Side-chain swaps in a nanobody against a DUF6378 domain-containing protein

The starting design was a nanobody (VHH) of 116 residues, modelled with all three CDR loops and part of its framework against a DUF6378 domain-containing protein.

Target sequence: MKATEALINAIDIMQDRGKVYGHPSINQGRIAARLSCLLDYPITDCQAALAMVEVKLARITESPSHTDSYIDAIAYLAIAVQLQTEEDELYV

Starting nanobody: EVQLVESGGGLVQAGGSLRLSCAASGSTFSYKFMGWYRQAPGKQRVVVASILRDGEAFYSNSVKGRFTISRDNAKNTVYLQMNSLKPEDTAVYYCWLHAGRSRQYWGQGTQVTVSS

Predicted structure:
């Protein structure tokens, strides 16, 4: 798989997840709220997305030929930068 | 800037109830979820409860069934109803808000003291 194909596949995964789970800020916000309770520490939605990158990197260590883990890591890192840089206004 | 103003703390006997409020204010902000943390004397600050904009709530195991977090979206206010209070609930309670661009805001805290 070429690097550009991996980026295209990551776009496709993000679009498919948007149809099922909704906007990344809502989904990752829910995950962040759960992690905050689990860890007794305030976790942001960007940090929740970065935690998912770490999960995928750990899976790559066990299965280096599993391309889905690489593509998932790319998608979560892209979500993390969006959450770090974008205002998410539901009602202004 | 976002400002958080806590209220409702005080002294209460064990078995009693108390209701905390946290009002968020500021020009044009979004928030993703709000919550309550507490810090007992000599201890680290720990989570009590959190609530998403849609009303979904999460609780630490130590308060489940006794505390209820709720929100009023029109007032940007979060409440913590504390029932069946125990001496170990004695702490400074802090309001916390997660906003866009990974911003976080903390209140100044309100003291809750539960006497036996």
């Amino acid at each position: 798989m070429k690097a550009t194909e991996a980026l295209i596949n990551a776009i496709d995964i993000m679009q498919d997840r948007g149809k099922v789970y909704g906007h990344p800020s809502i989904n990752q916000g829910r995950i962040a709220a759960r992690l905050s309770c689990l860890l007794d520490y305030p976790i942001t939605d960007c940090q929740a997305a970065l935690a998912m990158v770490e999960v995928k990197l750990a899976r790559i260590t066990e299965s280096p030929s599993h391309t889905d883990s690489y593509i998932d890591a790319i998608a979560y890192l892209a979500i993390a930068v969006q959450l770090q840089t974008e205002e998410d206004e539901l009602y202004v | 800037e976002v400002q958080l103003v806590e209220s409702g703390g005080g002294l209460v006997q064990a078995g009693g109830s108390l209701r905390l409020s946290c009002a968020a204010s500021g020009s044009t902000f979004s928030y993703k979820f709000m919550g309550w943390y507490r810090q007992a004397p000599g201890k680290q600050r720990v989570v009590v409860a959190s609530i998403l904009r849609d009303g979904e709530a999460f609780y630490s195991n130590s308060v489940k069934g006794r505390f209820t977090i709720s929100r009023d979206n029109a007032k940007n206010t979060v409440y913590l109803q504390m029932n069946s209070l125990k001496p170990e609930d004695t702490a400074v309670y802090y309001c916390w808000l997660h906003a866009g661009r990974s911003r976080q805001y903390w209140g100044q805290g309100t003291q809750v003291t539960v006497s036996s």

Residues are numbered sequentially along each chain, not by an antibody scheme. In CDR1, Phe33 lay on a target helix at Gly29, Ala32 and Ala33, and Lys32 paired with target Asp45. CDR2 formed salt bridges from Asp54 and Glu56 to target Arg30, while the framework covered the target loop from Asp40 to Pro42. In CDR3, His98 held target Thr44 and Asp45, and Arg101 and Arg103 reached Glu87 in the target's acidic tail.

Every structure and outcome here came from computational prediction, and nothing was measured in a laboratory. Each mutant was compared with the working design, the best nanobody up to that point.

1. The swap p.Phe29Arg was predicted to be harmless. Neither the ring nor the arginine made lasting contact with the target from this CDR1 position, which probably explains why so drastic a change in chemistry mattered little. The swap was not kept.

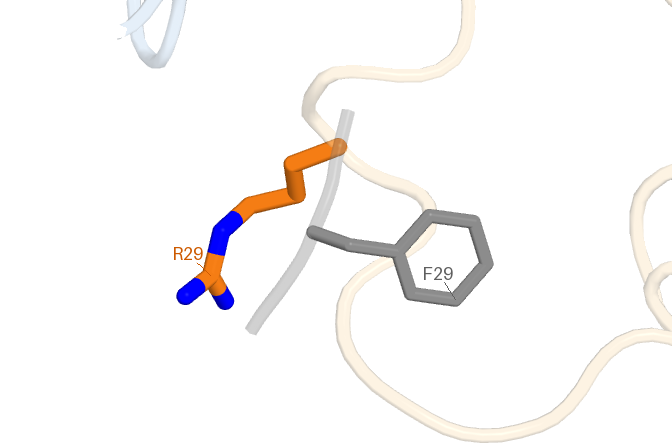
Close-up of p.Phe29Arg, with the old side chain gray and the new one orange; target residues, blue in other close-ups, are too distant to be drawn. These views use one predicted model apiece and draw its polar contacts as dashes; the text goes by what most predictions agree on, which may be fewer bonds.

2. The mutant with p.His98Asn and p.Gln104Trp was a far poorer predicted binder. Both original side chains had rested on target Thr44, and the histidine had also hydrogen-bonded to target Asp45. The mutant could not be placed reliably, so neither swap could be singled out.

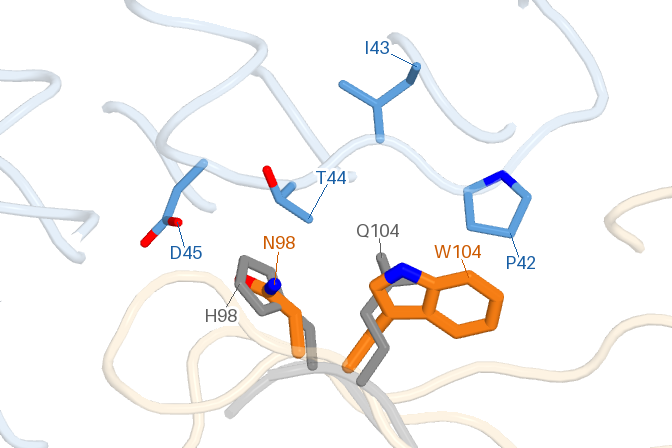
Close-up of p.His98Asn and p.Gln104Trp with target Pro42, Ile43, Thr44 and Asp45.

3. Together, p.Phe29Ser, p.Ser30Asn and p.His98Asn were predicted to impair binding severely. Binder Ser30 had hydrogen-bonded to the backbone of target Asp88, so contacts in both CDR1 and CDR3 were at stake. No dependable model of the complex emerged to show which mattered.

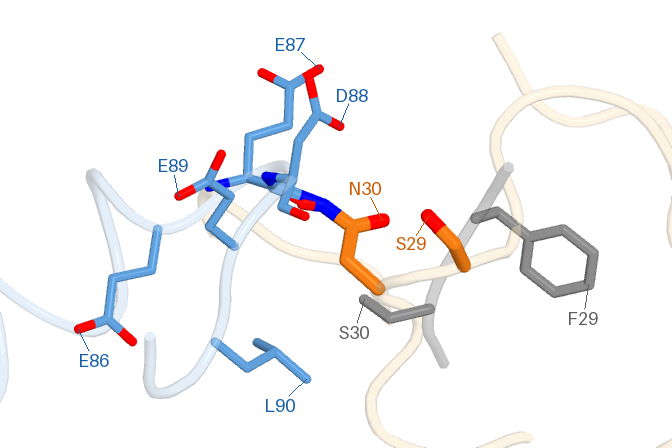
Close-up of p.Ser30Asn and p.Phe29Ser with target Glu86 through Leu90.

4. On its own, p.Ser30Arg was predicted to be tolerated, without gain. The longer side chain gave up serine's contacts with target Asp88 and Glu89 and lay against target Tyr91, apparently an even trade. The starting nanobody remained the working design.

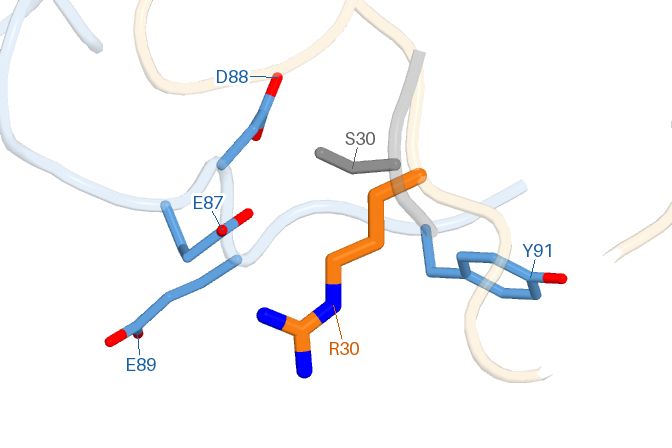
Close-up of p.Ser30Arg with target Glu87, Asp88, Glu89 and Tyr91.

5. The combination of p.Phe33His, p.His98Asn and p.Gly100Lys was predicted to improve binding and became the working design. Binder His33 kept a ring on target Ala32 and Ala33 and added a hydrogen bond to the backbone of target Ile43, which a phenyl ring cannot make. Asn98 retained contact with target Thr44 and the Asp45 backbone. Where glycine had only grazed the target's tail, Lys100 lay along Glu86 and Asp88 and bonded to the Glu87 backbone. The credit could not be divided, but asparagine at 98 was evidently acceptable in this company.

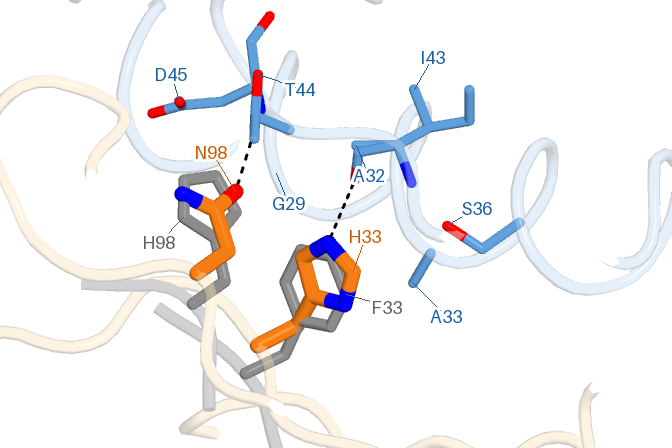
Close-up of p.Phe33His and p.His98Asn with target Ala32, Ala33, Ile43, Thr44 and Asp45.

6. The swaps p.Tyr59Lys, p.Asn98Ile and p.Lys100Val were computed to be neutral and were not kept. Binder position 59 stayed at the fringe of target Cys37. Ile98 leaned on target Pro42 and Thr44, and Val100 on target Glu86 and Asp88. Each lost a hydrogen bond to the target backbone, for which nonpolar packing may have compensated.

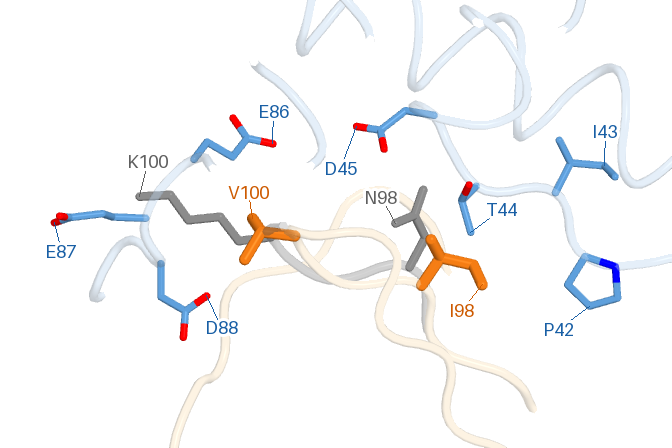
Close-up of p.Lys100Val and p.Asn98Ile with target Pro42 through Asp45 and Glu86 through Asp88.

7. Pairing p.His33Val with p.Arg101Asn was computed to be unfavorable. Valine touched only target Gly29, losing the ring's contacts with the target alanines and the Ile43 backbone. Asparagine kept hydrogen bonds to the tail but, being uncharged, could not replace arginine's salt bridge to target Asp88. Either loss could have contributed.

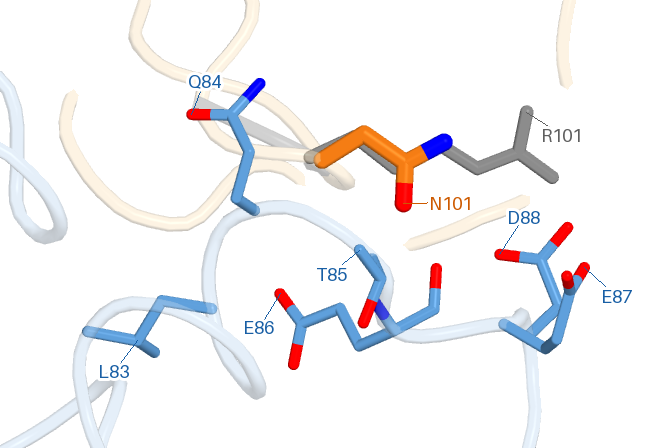
Close-up of p.Arg101Asn with target Leu83 through Asp88.

8. The mutant carrying p.Ser30Gly and p.Arg101Lys was neither a better nor a poorer predicted binder. Gly30 bonded through its backbone to target Asp88. Lys101 kept the backbone bond to target Gln84 and formed a salt bridge with target Glu87 instead of Asp88, suggesting that either long, basic side chain suited the acidic tail. The working design was unchanged.

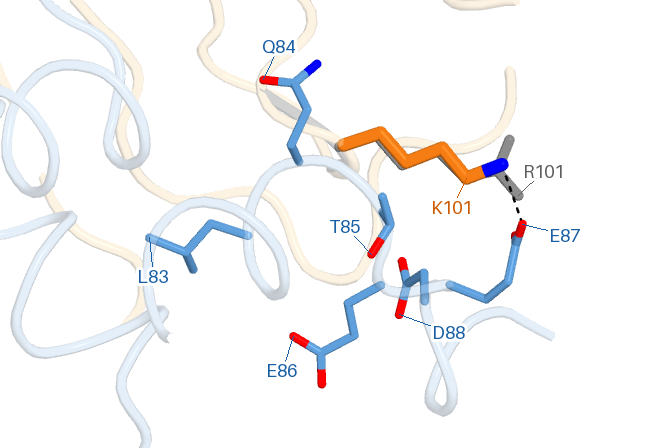
Close-up of p.Arg101Lys with target Leu83 through Asp88.

9. The set p.Lys32Thr, p.Trp96Phe and p.Lys100His was predicted to be harmful. Thr32 lacked the salt bridges to target Asp45 and Glu86, the smaller Phe96 reached target Pro42 but no longer Ile43, and His100 left the tail for target Ser25. Binder His33 also lost its bond to target Ile43. A looser hold on that loop was one plausible cause among several.

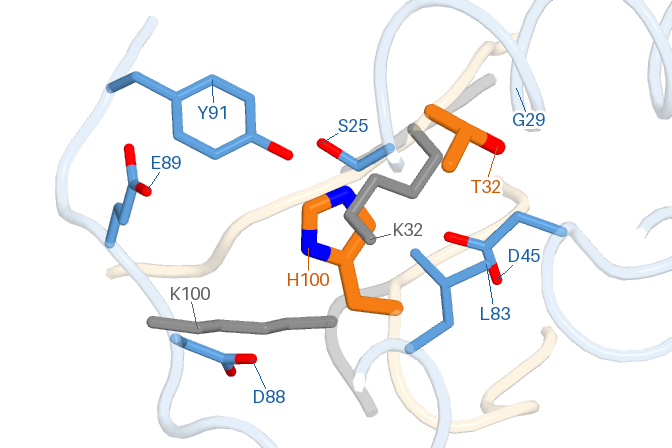
Close-up of p.Lys100His and p.Lys32Thr with target Ser25, Gly29, Asp45 and Asp88.

10. The CDR2 swaps p.Leu52Asp and p.Phe58Val were predicted to be advantageous, and both entered the working design. Leucine had merely rested against target Arg30, whereas aspartate added a salt bridge to it. Val58 met target Arg34 and Cys37, where the ring had met Ala33 and Arg34, and binder Ser50 now touched target Ala33. Charge pairing was an attractive explanation, although the swaps were not separated.

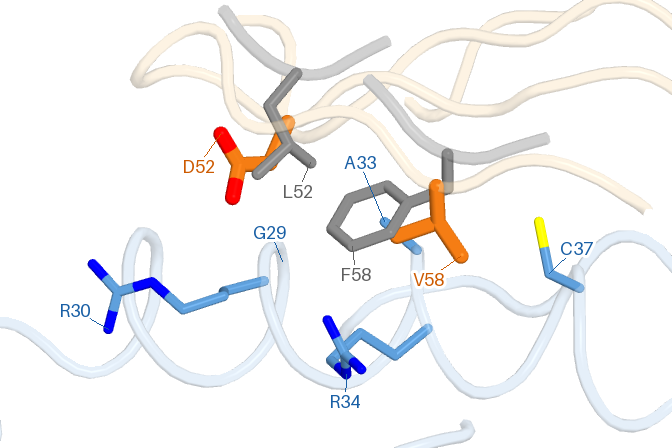
Close-up of p.Phe58Val and p.Leu52Asp with target Arg30, Ala33, Arg34 and Cys37.

11. With p.Ser30Asn, p.Lys32Tyr and p.Ser102Asn, the nanobody was a poorer predicted binder. Position 30 remained peripheral, and Tyr32 traded salt bridges for a hydrogen bond to target Glu86. Serine at 102 had bonded to target Thr44, Asp45 and the Cys46 backbone, while asparagine bonded to target Thr44, Leu83 and Gln84. Binder Asn98 also lost its bond to the side chain of target Asp45. The new contacts may not have repaid the disturbance around that aspartate.

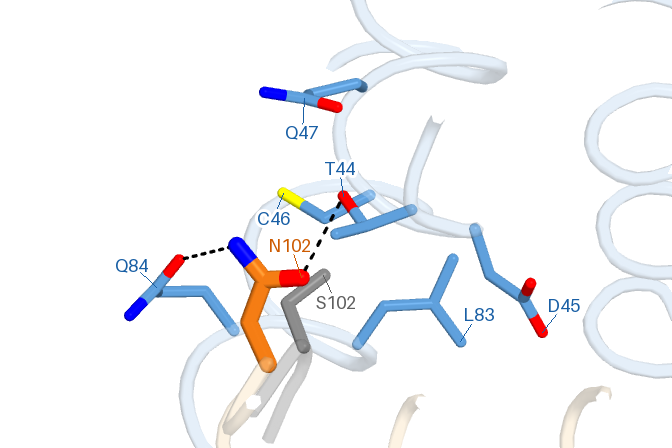
Close-up of p.Ser102Asn with target Thr44 through Gln47, Leu83 and Gln84.

12. Introducing p.Gly26Glu, p.Ser50Ala and p.Arg101Thr was predicted to impair binding. Binder position 26 made no lasting contact, and Ala50 touched target Ala33 as serine had. The short, neutral Thr101 lost the salt bridge to target Glu87, and binder Lys32 and Lys100 lost tail contacts too. As in mutant 7, removal of the charge at 101 was a likely contributor.

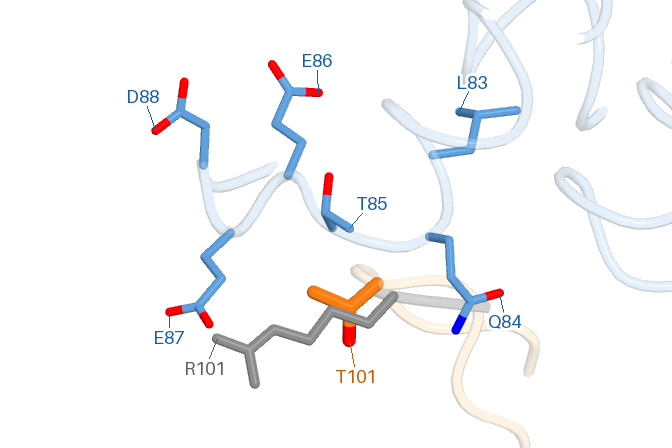
Close-up of p.Arg101Thr with target Leu83 through Asp88.

13. The single swap p.Ser50Ile was predicted to be highly damaging. Isoleucine kept the contact with target Ala33 and added target Ser36, while binder Asn98 lost a hydrogen bond to target Asp45. The contacts alone did not explain so large an effect, but a bulky, branched side chain against the helix may have shifted the nanobody's seating.

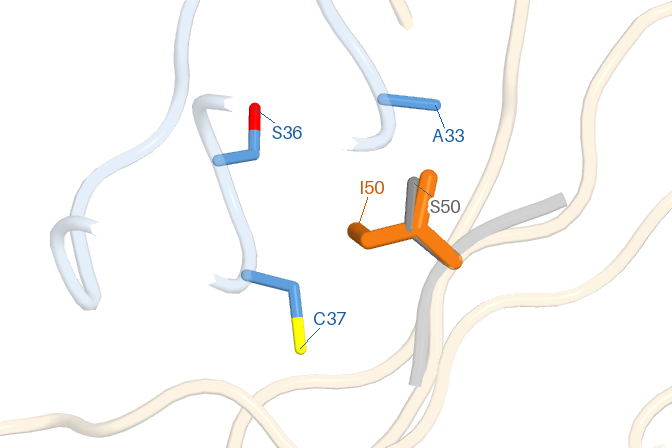
Close-up of p.Ser50Ile with target Ala33, Ser36 and Cys37.

14. The swap p.Lys32Ala was computed to be favorable and was carried forward. Alanine still touched target Asp45 but gave up the salt bridges to it and to target Glu86. Binder Lys100 and Arg101 shed some tail contacts, while binder Arg53 settled against target Ile26 and paired with target Glu89. Trimming the lysine may have let CDR2 sit better. Loss of its salt bridges was therefore unlikely, alone, to explain mutants 9 and 11.

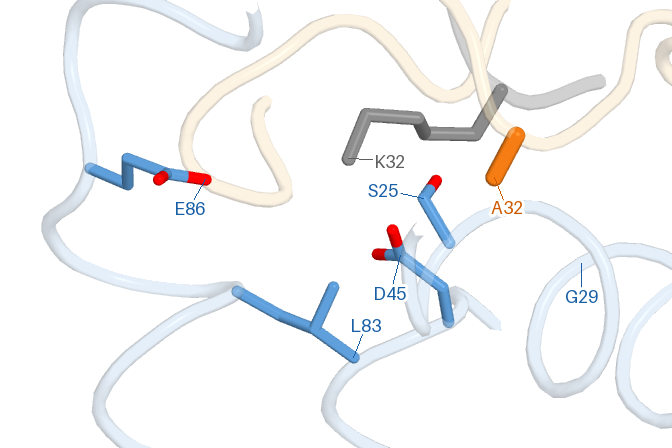
Close-up of p.Lys32Ala with target Ser25, Gly29, Asp45, Leu83 and Glu86.

15. Predicted binding was about the same after p.Val58Tyr, which was not kept. Tyrosine covered target Ala33, Arg34 and Cys37 as valine had and added a hydrogen bond to that arginine, but binder Asp52 lost its salt bridge to target Arg30. Gain and loss may have cancelled.

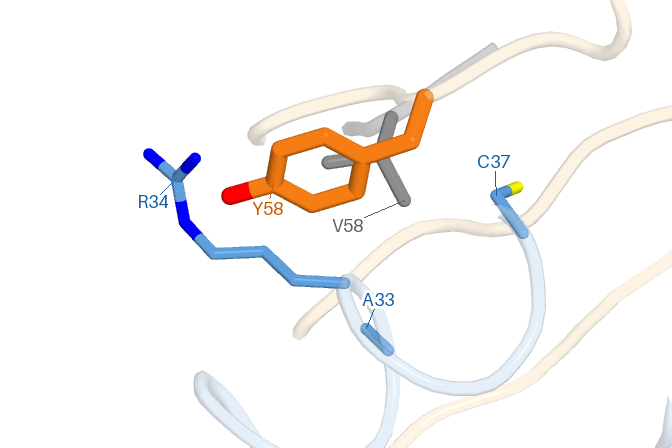
Close-up of p.Val58Tyr with target Ala33, Arg34 and Cys37.

16. The mutant combining p.Ser30Arg, p.Asn98Lys and p.Ser102Thr was a much poorer predicted binder. Its position on the target was too uncertain for contacts to be read. Since arginine at 30 had been harmless earlier, suspicion fell on the larger residues replacing Asn98 and Ser102, both of which had hydrogen-bonded to target Asp45.

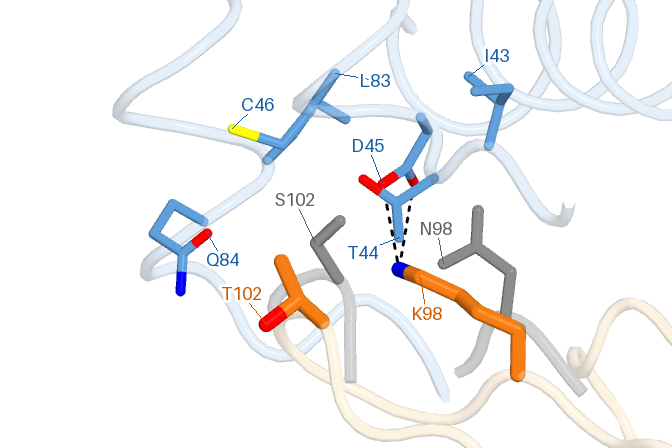
Close-up of p.Ser102Thr and p.Asn98Lys with target Ile43 through Cys46, Leu83 and Gln84.

17. The pair p.Asp54Ser and p.Asn98Gly was computed to be strongly unfavorable. Ser54 only brushed target Arg30, where aspartate had formed a salt bridge, and Gly98 kept none of asparagine's hold on target Thr44 and Asp45. Separate parts of the interface lost contacts at once, so their shares of the cost were unknown.

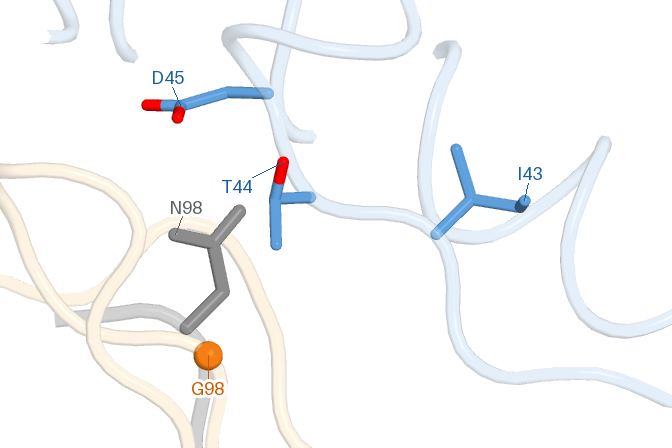
Close-up of p.Asn98Gly with target Ile43, Thr44 and Asp45.

18. By itself, p.Ser102His was predicted to be very harmful. Serine had linked two target segments through hydrogen bonds to Thr44, Asp45 and Cys46 on one side and Leu83 on the other. Histidine lay against target Thr44, Cys46 and Gln84 but made none of those bonds. The site appeared to need a small, precisely placed hydroxyl, consistent with mutants 11 and 16.

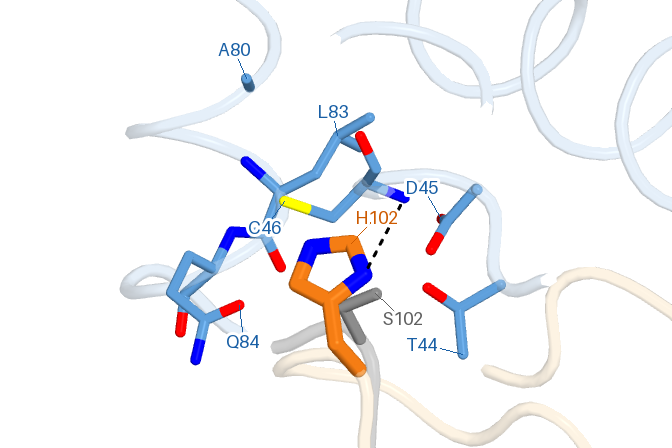
Close-up of p.Ser102His with target Thr44, Asp45, Cys46, Ala80, Leu83 and Gln84.

19. The swaps p.Ser30Gly and p.Asp52Asn were predicted to impair binding greatly. Ser30 had bonded to target Glu89 and Asp52 had paired with target Arg30, but the mutant had no trustworthy placement. Glycine at 30 had been tolerated in mutant 8, making the lost charge the likelier cause, though mutant 15 had kept that charge and lost the salt bridge without harm.

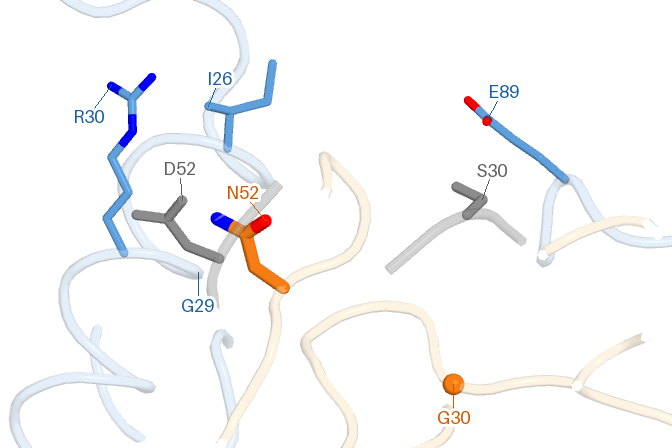
Close-up of p.Asp52Asn and p.Ser30Gly with target Ile26, Gly29, Arg30 and Glu89.

The best design overall was mutant 14, carrying p.Lys32Ala, p.Phe33His, p.Leu52Asp, p.Phe58Val, p.His98Asn and p.Gly100Lys. It was a far better predicted binder than the starting nanobody, and its interface was modelled with moderate confidence.

Final nanobody: EVQLVESGGGLVQAGGSLRLSCAASGSTFSYAHMGWYRQAPGKQRVVVASIDRDGEAVYSNSVKGRFTISRDNAKNTVYLQMNSLKPEDTAVYYCWLNAKRSRQYWGQGTQVTVSS

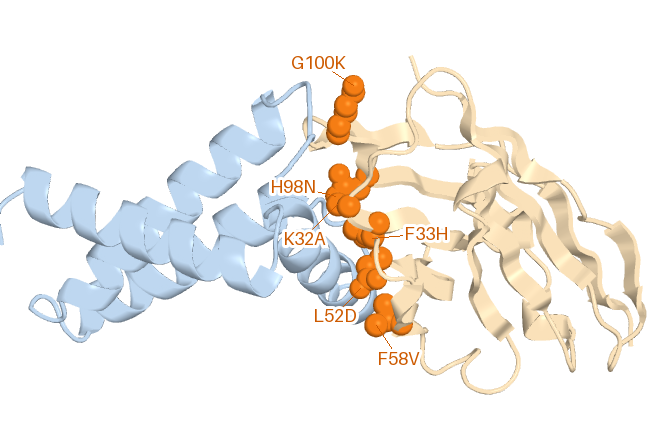
The whole final complex, with the target pale blue, the binder pale orange and the side chains that differ from the start shown as orange spheres.

Around target Ile43 to Cys46, the predictions favored well-placed hydrogen bonds from binder Ser102, His33 and Asn98, although isoleucine at 98 was tolerated in one combination. They favored opposite charges on either side: binder Asp52 and Asp54 facing target Arg30, and arginine or lysine at binder 101 facing the acidic tail. Binder Tyr37, Val46, Val47, Trp96 and Trp106 covered the target loop around Asp40 to Pro42, but went largely untested. Small residues suited binder positions 32 and 50, while 29, 30 and 58 allowed some variety.

The clearest things to avoid, each predicted from a single swap, were isoleucine at binder position 50, histidine at 102 and lysine in place of alanine at 32. Combined swaps also argued against removing the charges at 52, 54 or 101, and against glycine or lysine at 98. Overall, the predictions favored compact side chains where the two proteins met closely, with charges matched to the target around them.